Substitutions in a nanobody against 4-oxalocrotonate tautomerase

The starting nanobody sits on a largely helical face of 4-oxalocrotonate tautomerase from Saccharophagus degradans. The structures and outcomes here are computed predictions, not assay measurements.

Target: MPFIHIQSLPVSESHFSLNRILPAVSHDFSTALEMSQDFITVTWQFYPPNSYCVGGRVSPSQPKHTHPVLIEVFAPDFNSPEKIETMLTVVANSVAAHASIDVKNIFASFRPARAGQVFSNGVVEYW

Starting design: EVQLVESGGGLVQAGGSLRLSCVASGIDVGKRIMAWYRQPPGNERDWVATIVKSLTFYADSVKGRFTVSRDNAKNTLYLQMNSLEPEDTATYYCWDLRNNIWGQGTLVTVSS

Predicted complex (target, then binder):
């Protein structure tokens, strides 16, 4: 942990490459939060065309100014409000910069992980 | 009592350079998440750059041409703008995330 899950409609931009984007996001998050990348997971899942509705409208591919790219940060509930602010800001701005997405078209939220409710490294984790 | 005051805007020819300043009071620029936005005439504010700790992030339209930095001794955020294009014409604002505070803006006009 942290787990960063990114979801969007299909991106048809020719220079869009998850092989480049995801390590860059992981690195930026690692730097800002002063943690090893070994603890950071970043995933990007694409919805099928027309599987994402906003304002009553669907789209076959990721629009520039609607259907925000969705980001969830799942991390322990001991993180301070200041750290959470940093996590959300870094991940949103990193995705915007590396994936060429308008930062205003990103919706990012924090989901707290509770002690005793995470299995990792062969054990249930407590803190 | 947080105040942000932008300065350094003006008229410049395409290809030219300007450095914008944002002097802050009531906050420590070095410890804050800060950003630059711009509002072209008749349009909404667009993101330009964000600085978080030692990291900087840029919109595609300005990458390689603009650099955000800060001088903690002067409590000032900078935007160095090089290779200016007419499309960079806008009022530029600095922004403090935590307080949701904007400065008054400084106008940059790039002539062809």
């Amino acid at each position: 942990m942290p787990f960063i899950h990114i979801q969007s409609l299909p991106v048809s931009e020719s220079h869009f490459s998850l092989n480049r984007i995801l390590p860059a996001v992981s690195h930026d998050f690692s730097t800002a939060l002063e943690m090893s990348q070994d603890f950071i997971t970043v995933t990007w899942q694409f919805y099928p065309p027309n599987s994402y509705c906003v304002g009553g409208r669907v789209s076959p591919s990721q629009p520039k100014h609607t259907h925000p790219v969705l980001i969830e940060v799942f991390a322990p509930d001991f993180n301070s409000p200041e750290k959470i602010e940093t996590m959300l800001t870094v991940v949103a701005n990193s995705v915007a910069a590396h994936a060429s997405i308008d930062v205003k078209n990103i919706f990012a939220s924090f989901r707290p992980a509770r002690a005793g409710q995470v299995f990792s490294n062969g054990v249930v984790e407590y803190w | 009592e947080v105040q942000l005051v932008e300065s350094g805007g003006g008229l410049v020819q395409a290809g030219g350079s300007l450095r914008l300043s944002c002097v802050a009071s009531g906050i420590d620029v070095g410890k804050r998440i800060m950003a630059w936005y711009r509002q072209p005439p008749g349009n909404e504010r667009d993101w330009v750059a964000t600085i978080v700790k030692s990291l900087t992030f840029y919109a595609d339209s300005v990458k390689g041409r603009f650099t955000v930095s800060r001088d903690n001794a002067k409590n000032t955020l900078y935007l160095q703008m090089n290779s200016l294009e007419p499309e960079d014409t806008a009022t530029y604002y600095c922004w403090d995330l935590r307080n949701n505070i904007w400065g008054q803006g400084t106008l940059v006009t790039v002539s062809s």

Numbering is sequential along each chain, not by an antibody scheme. The binder's CDR2 lies across the target's helices: Leu55 against Asp28, Thr31 and Ala32, and Phe57 against Asp28, Asn93, Ser94 and Ala97. Its Thr50 hydrogen-bonds to target Asn93. Ile33 of CDR1 and Leu97 and Arg98 of CDR3 gather around target Glu85, while the framework reaches target Ala96 through Lys104. Each trial modifies the parent, the best design so far.

Trial 1. F57A+L97N+R98D is expected to be a much weaker binder, with no reliable pose. Alanine removes the binder's broadly packed ring, and aspartate puts a negative charge where Arg98 paired with target Glu85. Either could be costly. The starting design remains the parent.

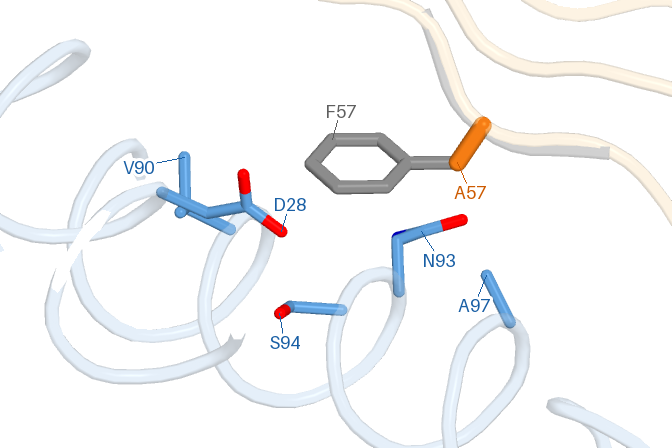
F57A overlaid on the parent's pose, with the old side chain gray, the new one orange, and target residues including Asp28, Asn93 and Ala97 blue. Dashes in these pictures mark polar contacts in a single prediction; a bond that most other predictions lack is treated as absent in the text.

Trial 2. M34L+L97V is expected to bind more strongly and becomes the parent. Binder position 34 makes no steady contact before or after, and the shorter Val97 gives up leucine's packing on target Glu85. The contacts do not explain the gain.

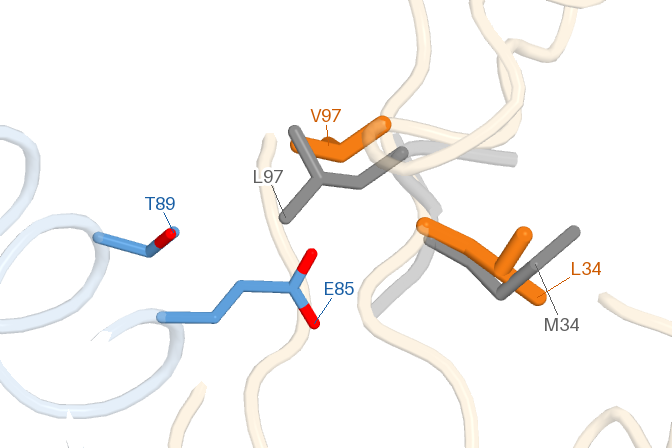
M34L+L97V with target Glu85 and Thr89.

Trial 3. With S54R+F57A, much weaker binding is expected, and the variant is dropped. The binder's Ser54 only grazed target Thr31, whereas Phe57 covered a patch that now includes target Val90. No dependable pose emerges, and the missing ring, shared with trial 1, is the likelier cause.

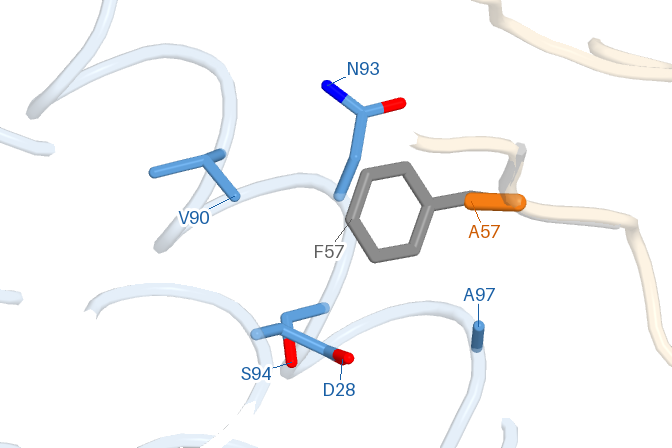
F57A on the parent's pose, with target Asp28, Val90, Asn93 and Ala97.

Trial 4. T50H+V52Q+K53A is also expected to be a far weaker binder. The binder's Val52 and Lys53 made only glancing contacts, but Thr50 both packed on and hydrogen-bonded to target Asn93. A histidine ring may not fit there, though the pose is too uncertain to tell.

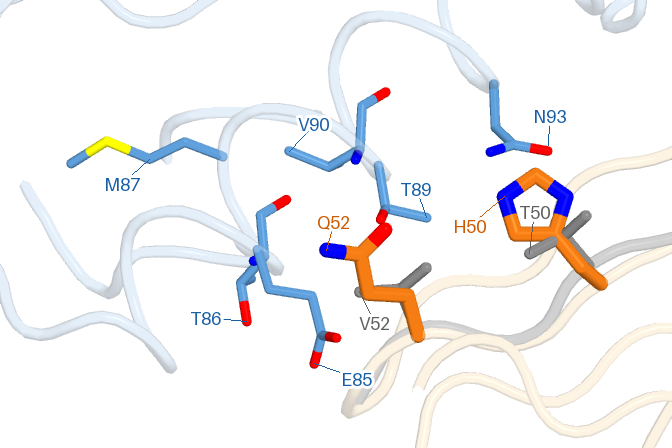
T50H+V52Q on the parent's pose, with target Thr86, Thr89, Val90 and Asn93.

Trial 5. D28I+K31R+V97S gives what is expected to be a weaker binder. Binder positions 28 and 31 remain without steady contacts. Ser97 gains a hydrogen bond to target Glu85, and the binder's Val52 and Lys53 pack on target Thr89 and Thr86. These additions leave the decline unexplained, and the parent stays.

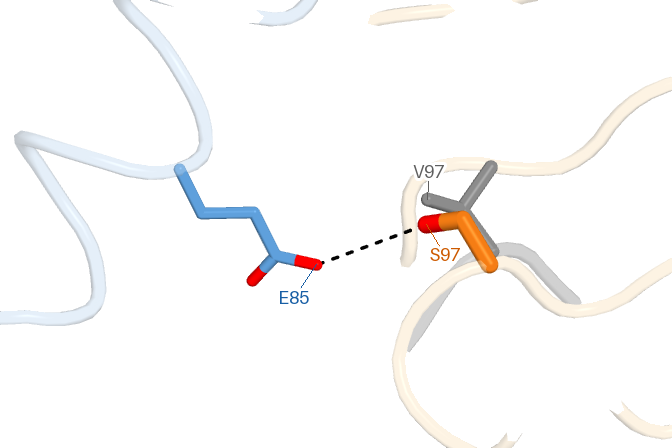
V97S with target Glu85.

Trial 6. For L55F+F57I, the expectation is a much weaker binder. The pair puts a ring where the binder's leucine met target Thr31 and Ala32, and a branched chain where its phenylalanine lay. No trustworthy pose results, suggesting that shape matters here as well as hydrophobicity.

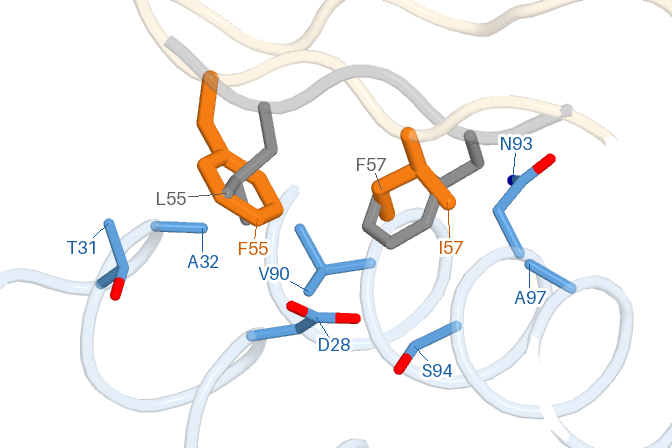
L55F+F57I with target Asp28, Thr31, Ala32 and Asn93.

Trial 7. I33L+S54G is expected to bind more weakly and is set aside. The binder's Leu33 still packs on target Thr89 but loses isoleucine's contact with Glu85, and Gly54 loses serine's light touch on target Thr31. New packing of binder Lys53 on target Thr86 apparently does not compensate.

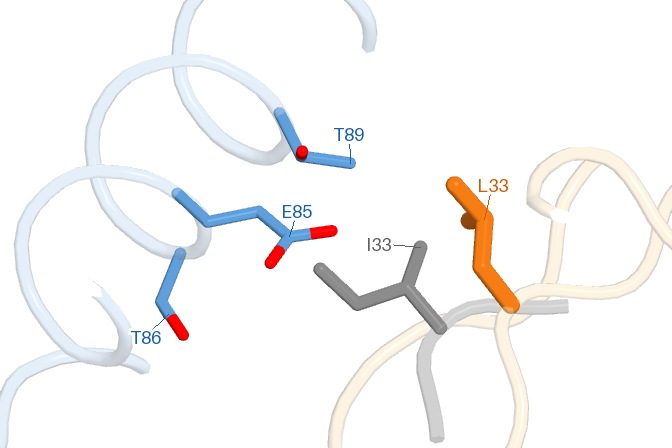
I33L with target Glu85, Thr86 and Thr89.

Trial 8. T50R+L55F+R98W is expected to be a far weaker binder. Tryptophan cannot keep the salt bridges from binder Arg98 to target Glu82 and Glu85, and the other substitutions enlarge side chains already packed against the target. Lacking a credible pose, these effects cannot be separated.

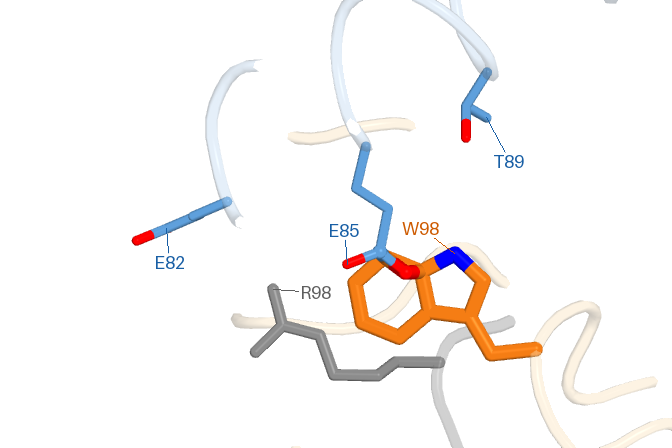
R98W with target Glu82, Glu85 and Thr89.

Trial 9. R98H+N99S is expected to be a much stronger binder and takes over as parent. The binder's His98 trades both salt bridges for a hydrogen bond to target Glu85, still packing on it. Position 99 has no steady contact either way. Binder Ile33 shifts from target Glu85 to Thr86, and binder Lys53 gains a hydrogen bond to the backbone of target Ala32. This resettling may help, but neither substitution can be credited alone.

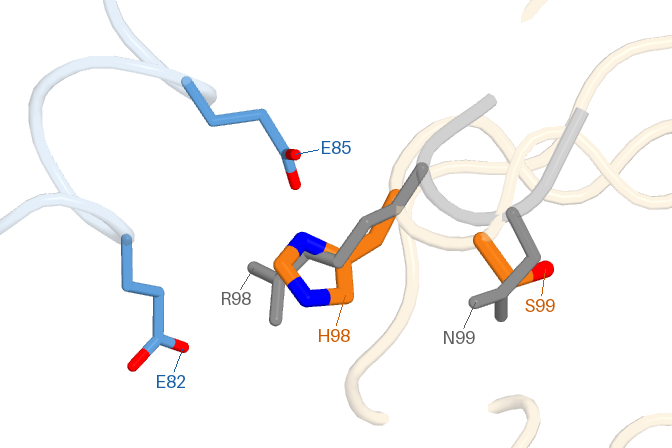
R98H+N99S with target Glu82 and Glu85.

Trial 10. L55F+F57L is expected to weaken binding sharply. Exchanging these two binder residues preserves the loop's composition, yet no reliable pose is found. The flat ring seems better suited to the patch around target Asn93, and leucine to the one by Ala32.

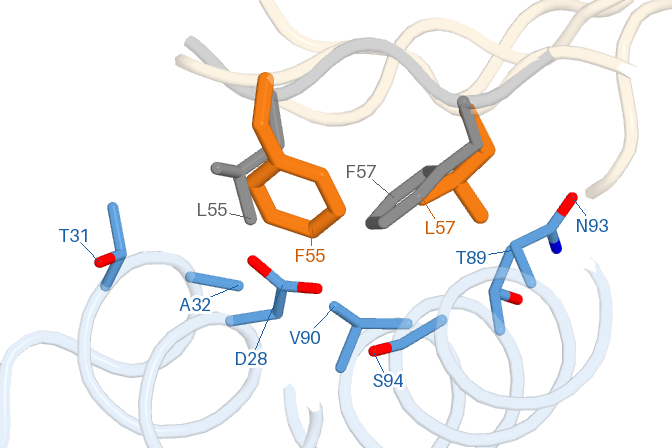
L55F+F57L on the parent's pose, with target Asp28, Ala32, Val90 and Asn93.

Trial 11. From I33V+F57V+Y58E, a far weaker binder is expected, with an unresolved pose. The valines shorten binder side chains that packed on target Thr86 and Thr89 and around Asn93, while binder Tyr58 only brushed target Ala97. Leu55 is retained, so keeping it does not offset these changes.

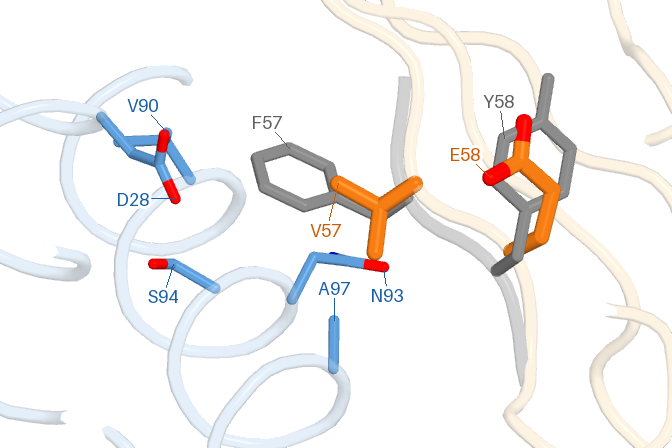
F57V+Y58E on the parent's pose, with target Val90, Asn93 and Ala97.

Trial 12. L55F+F57H+V97M is expected to bind much more weakly and has no convincing pose. Histidine keeps a ring at binder position 57, but a smaller, more polar one. Methionine lengthens Val97, which in this parent packs on target Glu85. With Leu55 also replaced, histidine's own effect is unknown.

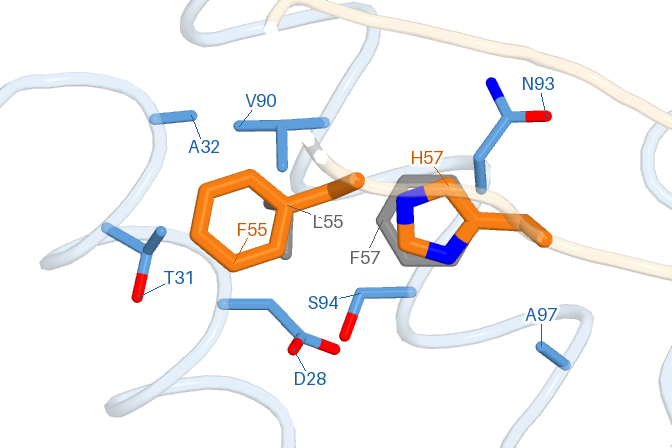
L55F+F57H on the parent's pose, with target Asp28, Ala32 and Asn93.

Trial 13. Much weaker binding is likewise expected of L55Y+F57D. Tyrosine adds bulk at binder position 55, and aspartate replaces the ring that lay against target Asp28 and Val90. Lost packing and repulsion between like charges could explain why no stable placement appears.

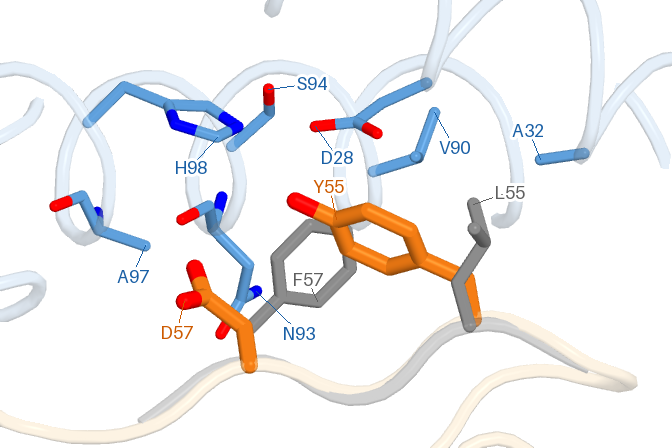
L55Y+F57D on the parent's pose, with target Asp28, Ala32, Val90 and Asn93.

Trial 14. G30R+I33S+L55F is expected to be a far weaker binder. The binder's Gly30 had no steady contact, but serine offers little to replace Ile33 against target Thr86 and Thr89. The pose is uncertain even with Phe57 intact, as in trial 8, which adds to the suspicion of a ring at 55.

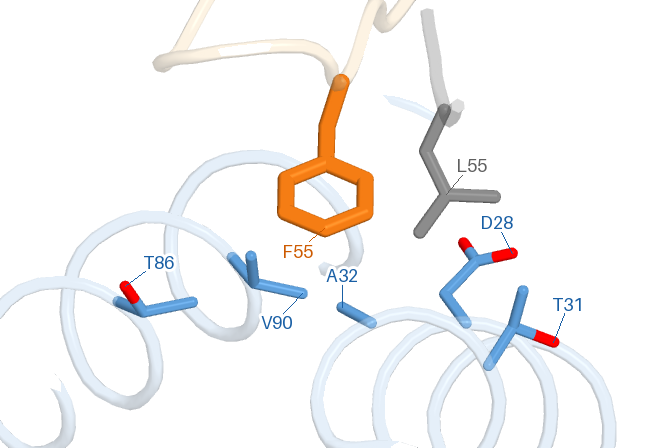
L55F with target Asp28, Thr31 and Ala32.

Trial 15. V97H+H98R is expected to be a weaker binder, so the parent stands. The binder's His97 hydrogen-bonds to target Glu85, Arg98 restores a salt bridge to it, and Ile33 moves back to it from target Thr86. Binder Val52 gains packing on target Val90. However, the binder loses Lys53's bond to target Ala32 and Glu44's salt bridge to target Lys104, which may outweigh those gains.

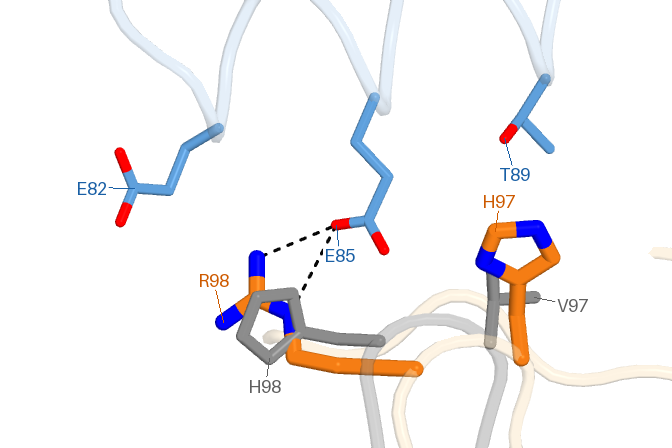
V97H+H98R with target Glu82, Glu85 and Thr89.

Trial 16. F57S+V97H is expected to bind far more weakly. The binder's His97 allowed a defined pose in trial 15, but here there is none. That points to serine, which is too small to cover target Val90, Asn93 and Ala97 as phenylalanine did.

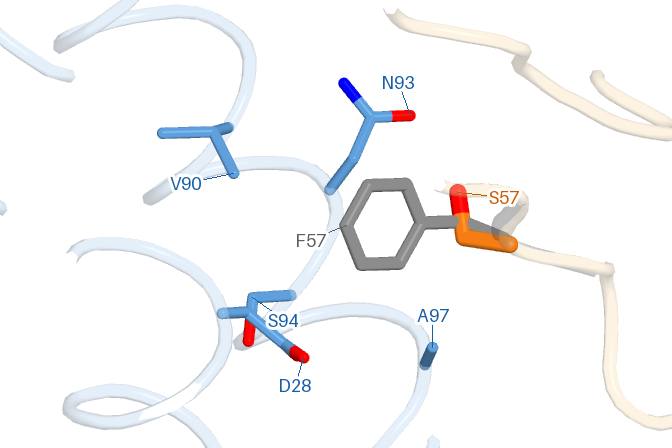
F57S on the parent's pose, with target Val90, Asn93 and Ala97.

Trial 17. V52I+Y58N+H98Y yields what is expected to be a much weaker binder. The binder's Ile52 packs on target Thr89 and Val90, which is more than valine did, and Lys53 gains a salt bridge to target Glu34. Asn58, like tyrosine, just skims target Ala97. Binder Tyr98 packs on target Glu82 and Glu85 but loses histidine's hydrogen bond, a possible cost that hardly explains so large a drop.

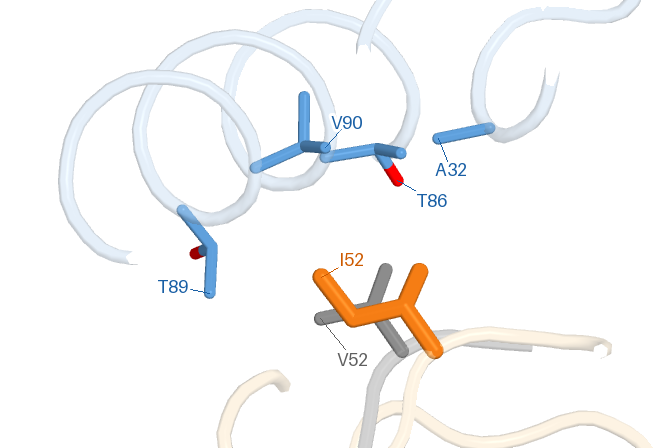
V52I with target Ala32, Thr86, Thr89 and Val90.

Trial 18. G30R+I33H+H98R is expected to be a stronger binder and is kept. The binder's His33 retains isoleucine's packing on target Thr86 and Thr89, adds packing on Glu85, and hydrogen-bonds to Glu85 and Thr86. Binder Arg98 forms a salt bridge with target Glu85, Arg30 makes no steady contact, and Lys53's bond to target Ala32 is lost. H98R also appeared in the setback of trial 15, so His33 is a plausible, though not isolated, source of the gain.

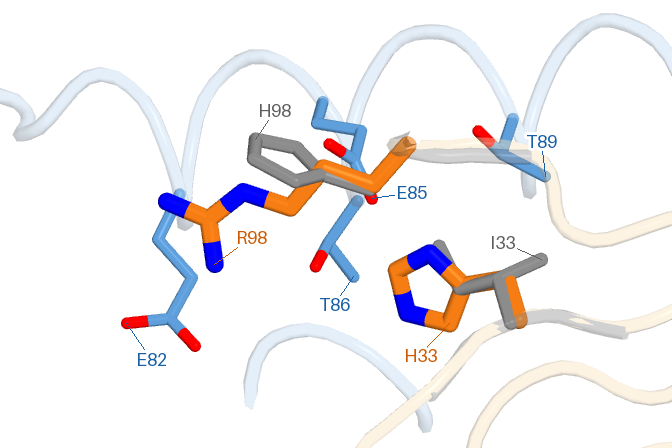
I33H+H98R with target Glu82, Glu85, Thr86 and Thr89.

The best design is that of trial 18, which carries G30R+I33H+M34L+L97V+N99S relative to the start. It is expected to be a much stronger binder than the starting design, and its interface is predicted with confidence.

Final design: EVQLVESGGGLVQAGGSLRLSCVASGIDVRKRHLAWYRQPPGNERDWVATIVKSLTFYADSVKGRFTVSRDNAKNTLYLQMNSLEPEDTATYYCWDVRSNIWGQGTLVTVSS

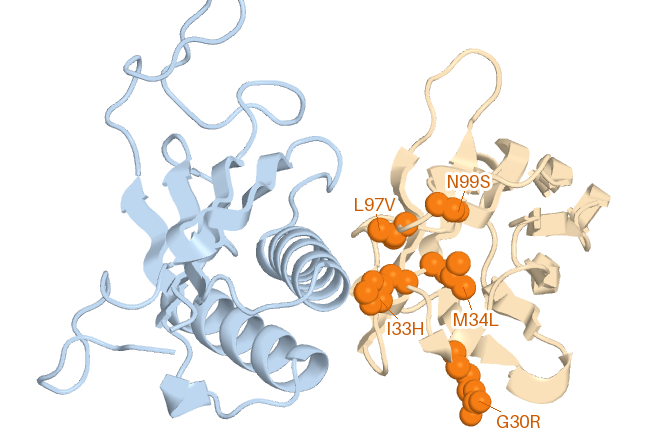
The final complex, with the target pale blue, the binder pale orange and side chains that differ from the start as orange spheres.

Against this target, the predictions favor keeping the CDR2 core: Phe57 across the patch around target Asn93, Leu55 by target Thr31 and Ala32, and a small hydrogen-bonding Thr50. Every variant altering these lost its pose, though always with other substitutions present. Near target Glu85 and Thr86, the predictions favor a histidine at binder position 33 that both packs and hydrogen-bonds, a compact valine at 97, and arginine or histidine at 98 as a polar partner for Glu85.

The framework completes the predicted interface. Binder Trp47 packs on target Ala96 and Val103, Tyr37 and Arg45 meet target Lys104, and Asp60 and Lys63 hydrogen-bond to target Ser100 and Ala97. These positions were never varied. The predictions argue against smaller side chains at binder position 57, rings at 55, bulk at 50, and aspartate, tryptophan or tyrosine at 98. They also caution against judging a design by its new contacts alone.